Mutations in a nanobody directed at a SnoaL-like domain-containing protein from Raineyella

Target sequence: MDISGDLSALFETYSTLLAEGDLDHLARLYVYPAMVIAPHARLVVADQDQTRRFFAGSLKGYAEKGIVASQPAVTWSDQPGRGVAAAYVTFTNLDAEGREVNQEHYCYQLVQIDGWWKIATITPLLA

Starting nanobody (the binder), numbered sequentially along the chain: QVQLVESGGGLVQAGGSLRLSCAASGFISINHAMYWYRQAPGKEREWVAAINRKYGPTEYADSVKGRFTISRDNAKNTVYLQMNSLKPEDTAVYYCYVVEGRRYWGQGTQVTVSA

Folding the sequences together gives this model.
């Protein structure tokens, strides 16, 4: 099953666009509405403007911590049916010297829309 | 290292057609899509078209939908942009783009559409 390659490419694109500040392209990687699902929050992300605002805040936080790059690793993936997928992704956040600052862990649900994989659900993994 | 070289730009009258090519050298995973962007004088670079080289689906900006067609020749590591029914507002430098570990842009090719 080649879904892992498809998803690795998607998240490599995601991390690269975020690091470059290309928030317009980054917002196109999502289907709308999308949903953040966490123990303390269920947030609807209705449109590309909401996604751009979220990541503008993320970039500010990264700058405060000296983070200039993020390296994704898809640690698990599955395609339980045609056009739907799930993945666990670990992002290793790096400073300008290439040293690890921290890691972030997420579970994603993805859908294939007109042949394109898009992020539909985002769950931050704290433990 | 990836290099992208655009060609096929030029001067054309409104209503005319041009075909742009983007030849890629170096390794690009088939899983990474390729894109066309353009930048008109005094404007921000904007997305024009995308192609998933693995499965073939395409996507277009509303401003070019129905007039432009993106295609690929994976054996030649090349993507194309067929531009029909050109308008003066299509005048821009056209750039090929891919992500493969980092963002790669071509040098751009000028398209000028006269009234």
């Amino acid at each position: 099953m080649d879904i892992s390659g498809d998803l690795s490419a998607l998240f490599e694109t995601y991390s690269t666009l975020l690091a470059e500040g290309d928030l317009d392209h980054l917002a196109r990687l999502y289907v709308y509405p999308a949903m953040v699902i966490a123990p303390h929050a269920r947030l609807v992300v209705a449109d590309q403007d909401q996604t751009r605002r979220f990541f503008a805040g993320s970039l500010k936080g990264y700058a405060e911590k000296g983070i200039v790059a993020s390296q994704p690793a898809v640690t698990w993936s599955d395609q339980p049916g045609r056009g739907v997928a799930a993945a666990y992704v670990t992002f290793t956040n790096l400073d300008a010297e290439g040293r690890e600052v921290n890691q972030e862990h997420y579970c994603y649900q993805l859908v294939q829309i007109d042949g394109w994989w898009k992020i539909a659900t985002i769950t931050p993994l704290l433990a | 290292q990836v290099q992208l070289v655009e060609s096929g730009g030029g001067l054309v009258q409104a209503g005319g057609s041009l075909r742009l090519s983007c030849a890629a050298s170096g390794f690009i995973s088939i899983n990474h899509a390729m894109y066309w962007y353009r930048q008109a004088p005094g404007k921000e670079r904007e997305w024009v078209a995308a192609i998933n080289r693995k499965y073939g689906p395409t996507e277009y900006a509303d401003s070019v939908k129905g007039r432009f067609t993106i295609s690929r020749d994976n054996a030649k590591n090349t993507v194309y942009l067929q531009m029909n029914s050109l308008k003066p507002e299509d005048t821009a430098v056209y750039y090929c783009y891919v992500v493969e570990g980092r963002r790669y842009w071509g040098q751009g090719t000028q398209v000028t559409v006269s009234a």

All structures, and all judgments of whether a mutation raised, lowered or preserved binding, were computed rather than measured.

Round 1. The mutation P57Y, in binder CDR2, was predicted to stabilize binding. Proline had rested against target loop residues D114 and G115 and the adjoining strand residue W116. Tyrosine kept the G115 and W116 contacts, and neighboring binder T58 gained a backbone hydrogen bond to target W116, although binder H32 stopped packing against target E12. Removing the proline constraint may have let the backbone settle against the strand. P57Y entered the working design.

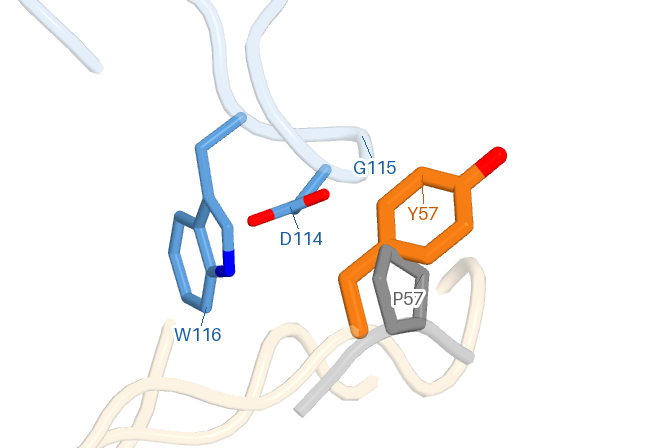
P57Y beside target D114, G115 and W116, with the old side chain gray, the new one orange and target residues blue. In every panel, a dashed line is a polar contact in that particular model; the description keeps to bonds found in a majority of the models.

Round 2. The A50L variant's predicted affinity was far lower than that of the working design. The CDR2 alanine had sat against target W116, and with leucine no reliable binding geometry emerged. There was probably too little room beside the indole ring for the larger side chain, so alanine stayed.

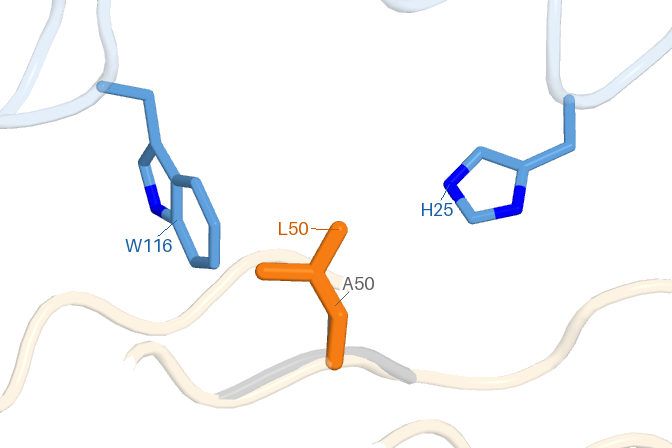
A50L laid onto the earlier design's pose, with target H25 and W116.

Round 3. Against the target, the E59Y form was predicted to perform far worse than the working design. This CDR2 glutamate had touched target W116 and formed a salt bridge with target K118. The variant could not be placed with confidence, perhaps because tyrosine removed the charge pairing while adding bulk. It was discarded.

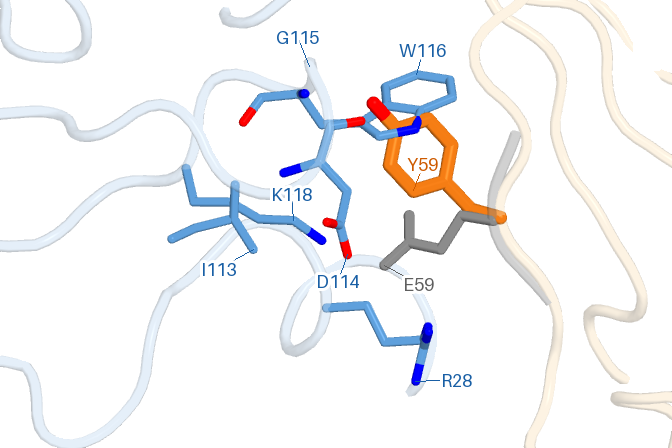
E59Y laid onto the earlier design's pose, near target R28, W116 and K118.

Round 4. Y57L was predicted to disfavor complex formation and was dropped. Leucine reached target G115 and W116 just as tyrosine had, so the contacts did not explain the decline. A branched aliphatic group may have fitted this surface less well than a flat ring.

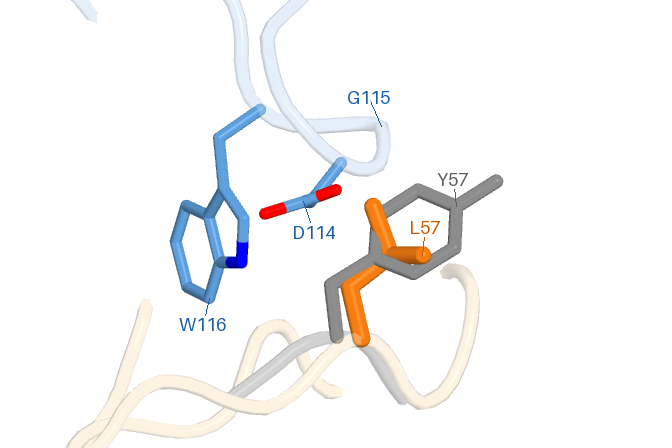
Y57L beside target D114, G115 and W116.

Round 5. Next came G101N, in CDR3, which tended to leave predicted binding alone. Glycine had only grazed target E12, and asparagine only grazed target T16 on the same helix. Binder E100 gained a backbone hydrogen bond to target T16 without evident net benefit, and glycine was retained.

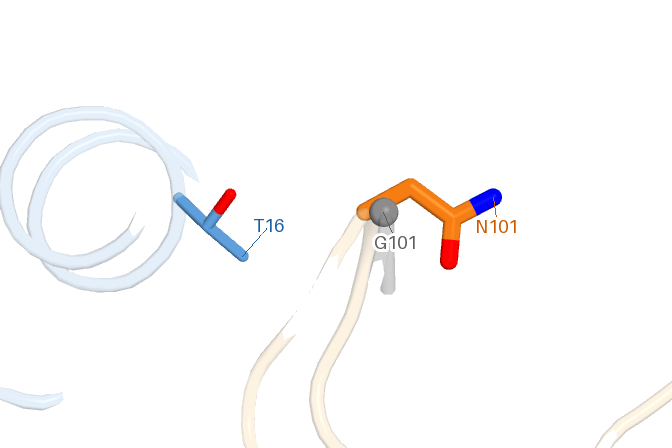
G101N near target T16, with the old binder laid onto the new pose.

Round 6. The CDR2 mutation I51L was judged neutral for predicted binding. Both isomers made only glancing contact with target W116, so the exchange presumably altered little that the target encountered. The working design was unchanged.

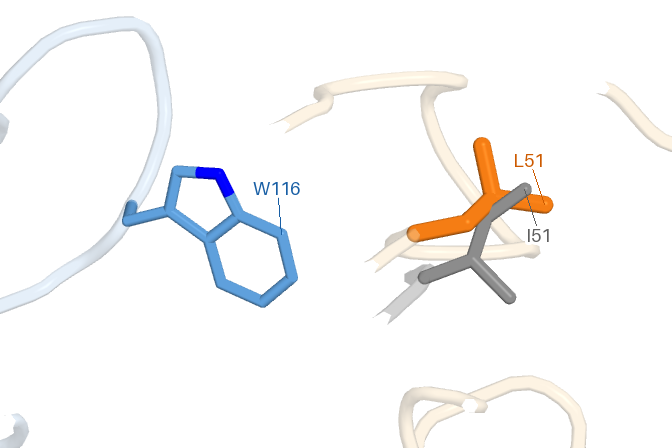
I51L near target W116.

Round 7. For V99Q, the computed affinity fell far below that of the working design. The CDR3 valine had packed against T16 on the target helix, whereas the glutamine variant yielded no dependable model of the complex. A longer, polar side chain probably suited this spot poorly, and valine stayed.

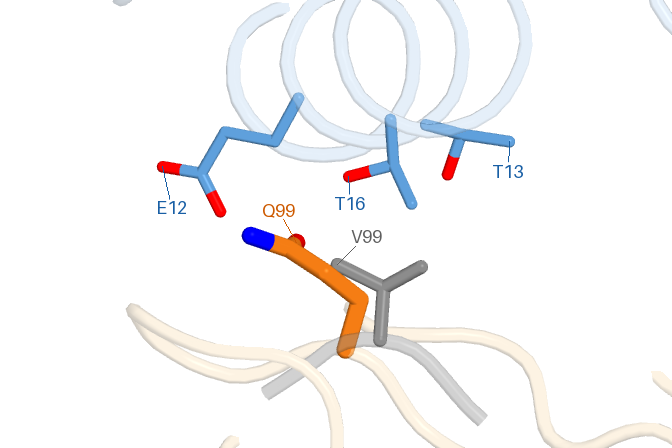
V99Q beside target E12, T13 and T16.

Round 8. The Y57M form performed worse against the target than the working design in the predictions, and was set aside. Methionine touched target D114 in addition to the G115 and W116 contacted by tyrosine. Reaching more residues was evidently not enough; as with leucine, the aliphatic shape may have been a poorer match.

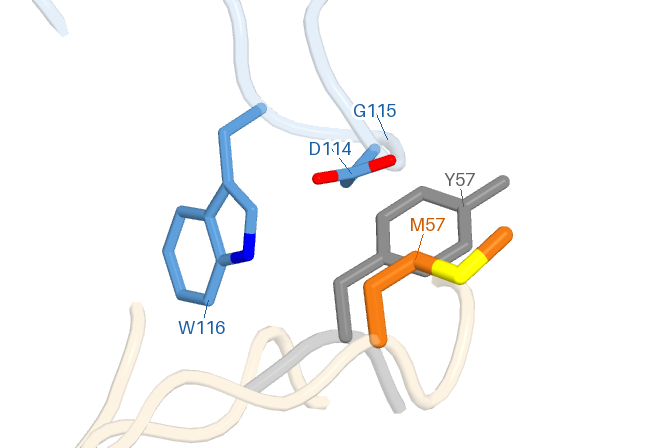
Y57M beside target D114, G115 and W116.

Round 9. R103K, in CDR3, was expected to leave complex formation essentially unaffected. Arginine had lain against target T16 and E20 and formed a salt bridge with the latter. Lysine still touched target E20 but paired with target D22 instead. One long cation seemed to serve about as well as another at this acidic patch, and arginine was kept.

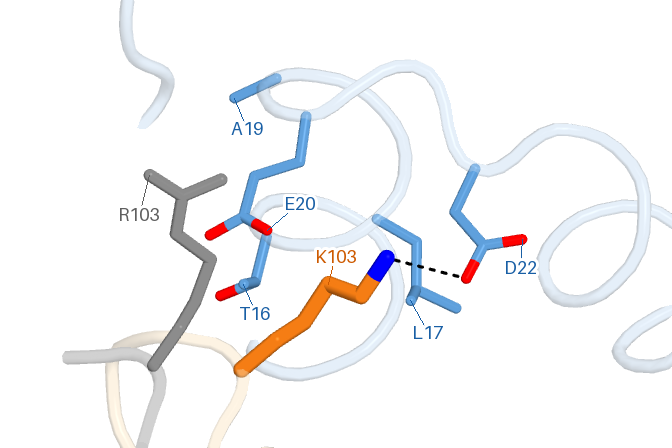
R103K near target T16, E20 and D22.

Round 10. The next mutation, N52Q in CDR2, improved predicted binding. Asparagine had packed against target W116. Glutamine preserved that contact and added a hydrogen bond to the backbone of target G115, while binder Y57 gained contact with target D114. The extra methylene probably brought the amide within reach of the loop. The working design became P57Y/N52Q.

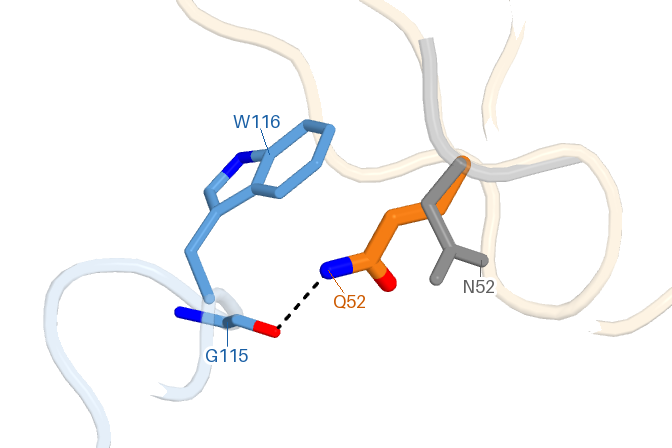
N52Q beside target G115 and W116.

Round 11. Y57N was computed to be neutral for binding and was not adopted. Asparagine retained tyrosine's contacts with target G115 and W116 but not D114, and a salt bridge between binder R103 and target D22 was lost. An aromatic ring was thus dispensable in this background, possibly because a planar, polar amide could also lie against the loop.

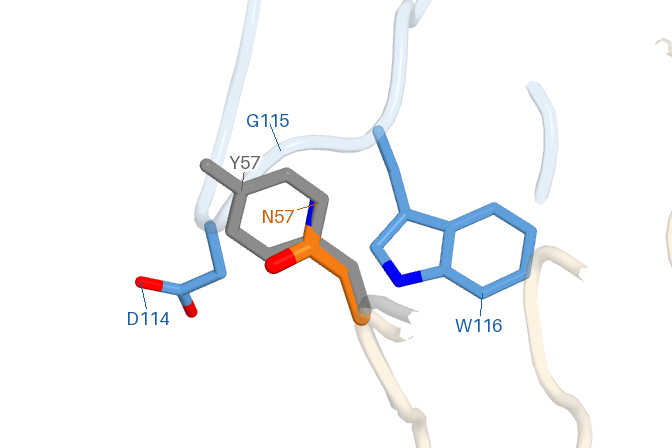
Y57N beside target D114, G115 and W116.

Round 12. The Y55V variant had a lower predicted affinity than the working design. This CDR2 tyrosine had packed against target M1 and D6 and hydrogen-bonded to D6, near the target's N terminus. Valine, shorter and lacking a hydroxyl, held no consistent contact with the target, which likely accounted for the decline. Tyrosine stayed.

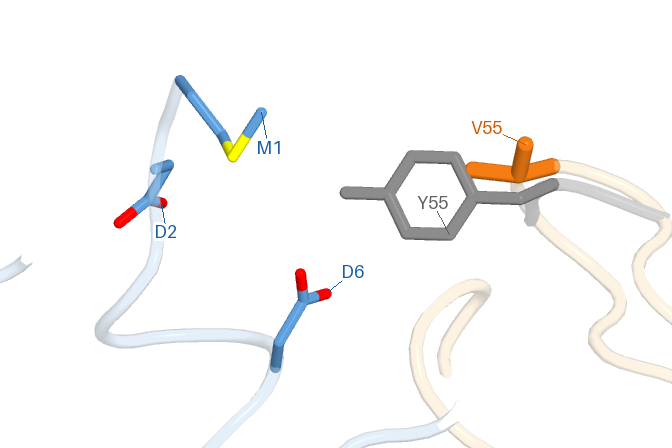
Y55V near target M1, D2 and D6.

Round 13. The Y57L form, now tested with binder Q52 present, was predicted to perform far worse than the working design. Where tyrosine had covered target D114, G115 and W116, leucine touched only G115. The loss of W116, which leucine had still reached in round 4, may explain the larger penalty. The mutation was again discarded.

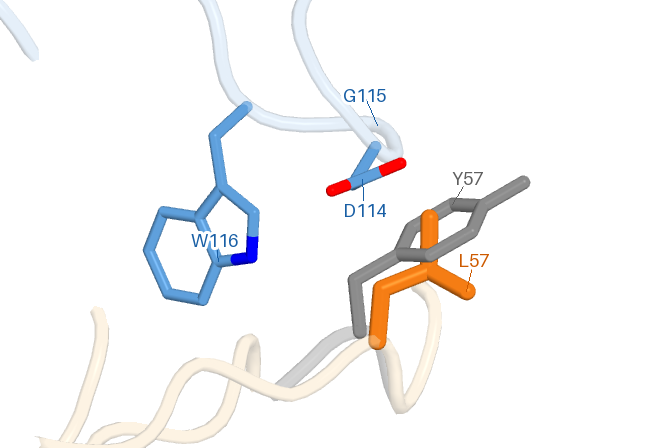
Y57L in the Q52 background, beside target D114, G115 and W116.

Round 14. Y55L likely disfavored complex formation, according to the prediction, and was not kept. Like valine, leucine sustained neither the packing against target M1 and D6 nor the hydrogen bond to D6. Hydrophobicity alone seemed insufficient here, although these variants could not separate the contribution of the ring from that of its hydroxyl.

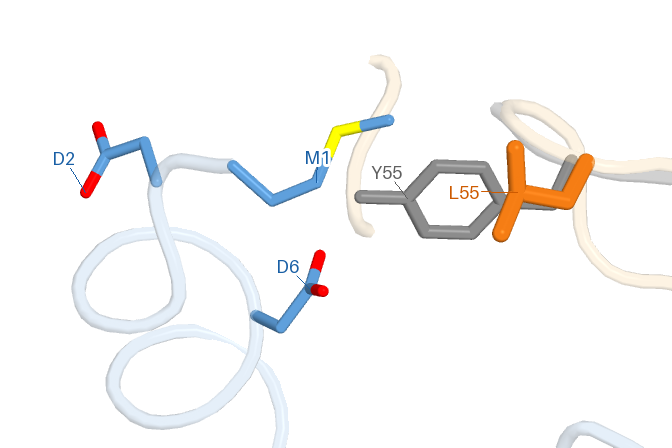
Y55L near target M1, D2 and D6.

Round 15. R103G was considered next, and it greatly improved predicted binding. Arginine had packed against target E20 and formed salt bridges with target E20 and D22, whereas glycine merely brushed target T16 and E20. The gains lay elsewhere: binder Y97 packed against target L17 and hydrogen-bonded to target E20, and binder framework residue W47 met target H25. Since lysine had been neutral, either long side chain may have obstructed a closer fit, although glycine's backbone flexibility could also have contributed. The working design became P57Y/N52Q/R103G.

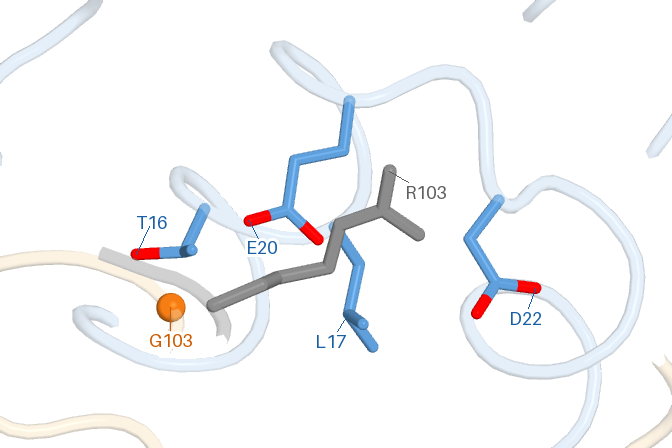
R103G near target T16, L17, E20 and D22.

Round 16. The verdict on Y57W was neutral for predicted binding. Tryptophan covered target D114, G115 and W116, as tyrosine had. The larger ring system was accommodated but apparently offered nothing further, so tyrosine remained.

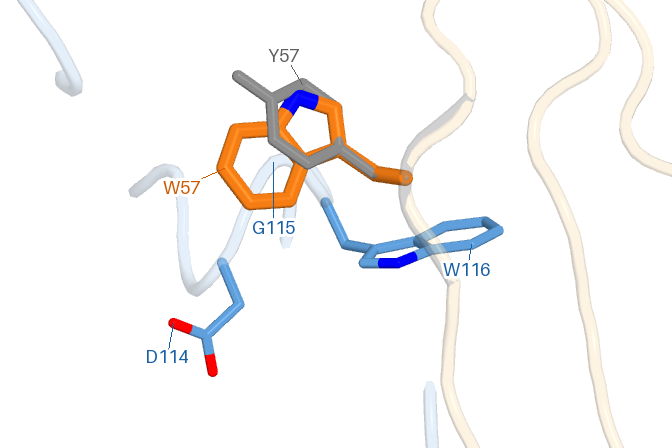
Y57W beside target D114, G115 and W116.

Round 17. The E59L variant's modelled affinity was far lower than that of the working design. Glutamate had formed salt bridges with target R28 and K118 while packing against target W116. With leucine, no trustworthy arrangement of the complex was found, and the mutation was dropped. Because aromatic and aliphatic replacements both carried large penalties, loss of the negative charge was the likeliest common cause.

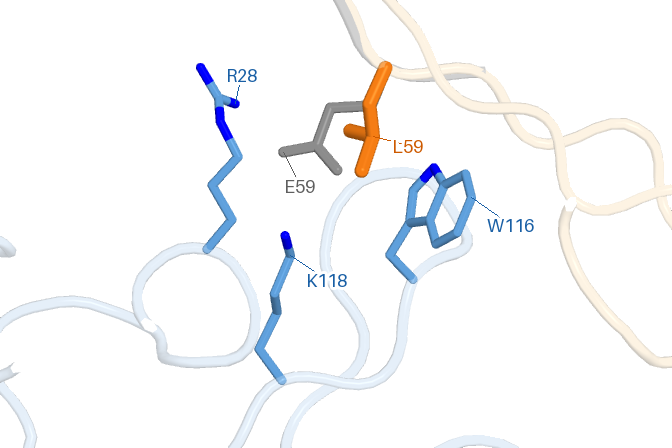
E59L laid onto the earlier design's pose, with target R28, W116 and K118.

The best design overall was P57Y/N52Q/R103G, which was predicted to bind far better than the starting nanobody and had a confidently modelled interface.

Final sequence: QVQLVESGGGLVQAGGSLRLSCAASGFISINHAMYWYRQAPGKEREWVAAIQRKYGYTEYADSVKGRFTISRDNAKNTVYLQMNSLKPEDTAVYYCYVVEGRGYWGQGTQVTVSA

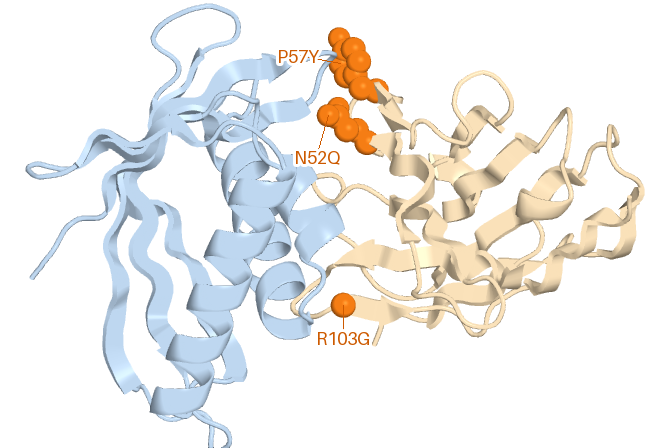
The final complex, with the target pale blue, the binder pale orange and the side chains that differ from the start shown as orange spheres.

The predictions favored a binder that closely surrounded target W116, here with A33, A50, Q52, Y57, T58 and E59. Binder position 50 favored a small side chain over leucine, position 52 an amide long enough to reach the target G115 backbone, and position 59 an acid able to pair with target R28 and K118. At binder position 57, tyrosine, tryptophan and asparagine were comparable in the backgrounds tested, whereas the starting proline, leucine and methionine were less favorable.

Along the target's helices, the predictions favored a hydrogen-bonding tyrosine at binder position 55 against target D6, and a compact nonpolar valine at position 99 against target E12, T13 and T16. Glycine was preferred at binder position 103, with binder Y97 engaging target L17 and E20. Binder H32, Y35, Y37, W47 and K54 also contacted the target but were never varied, while positions 51 and 101 each tolerated the one substitution tried. The features to avoid, by these predictions, were added bulk at binder position 50, aliphatic side chains at 55 and 57, loss of the acid at 59, glutamine at 99, and a long cation at 103, even one that formed salt bridges.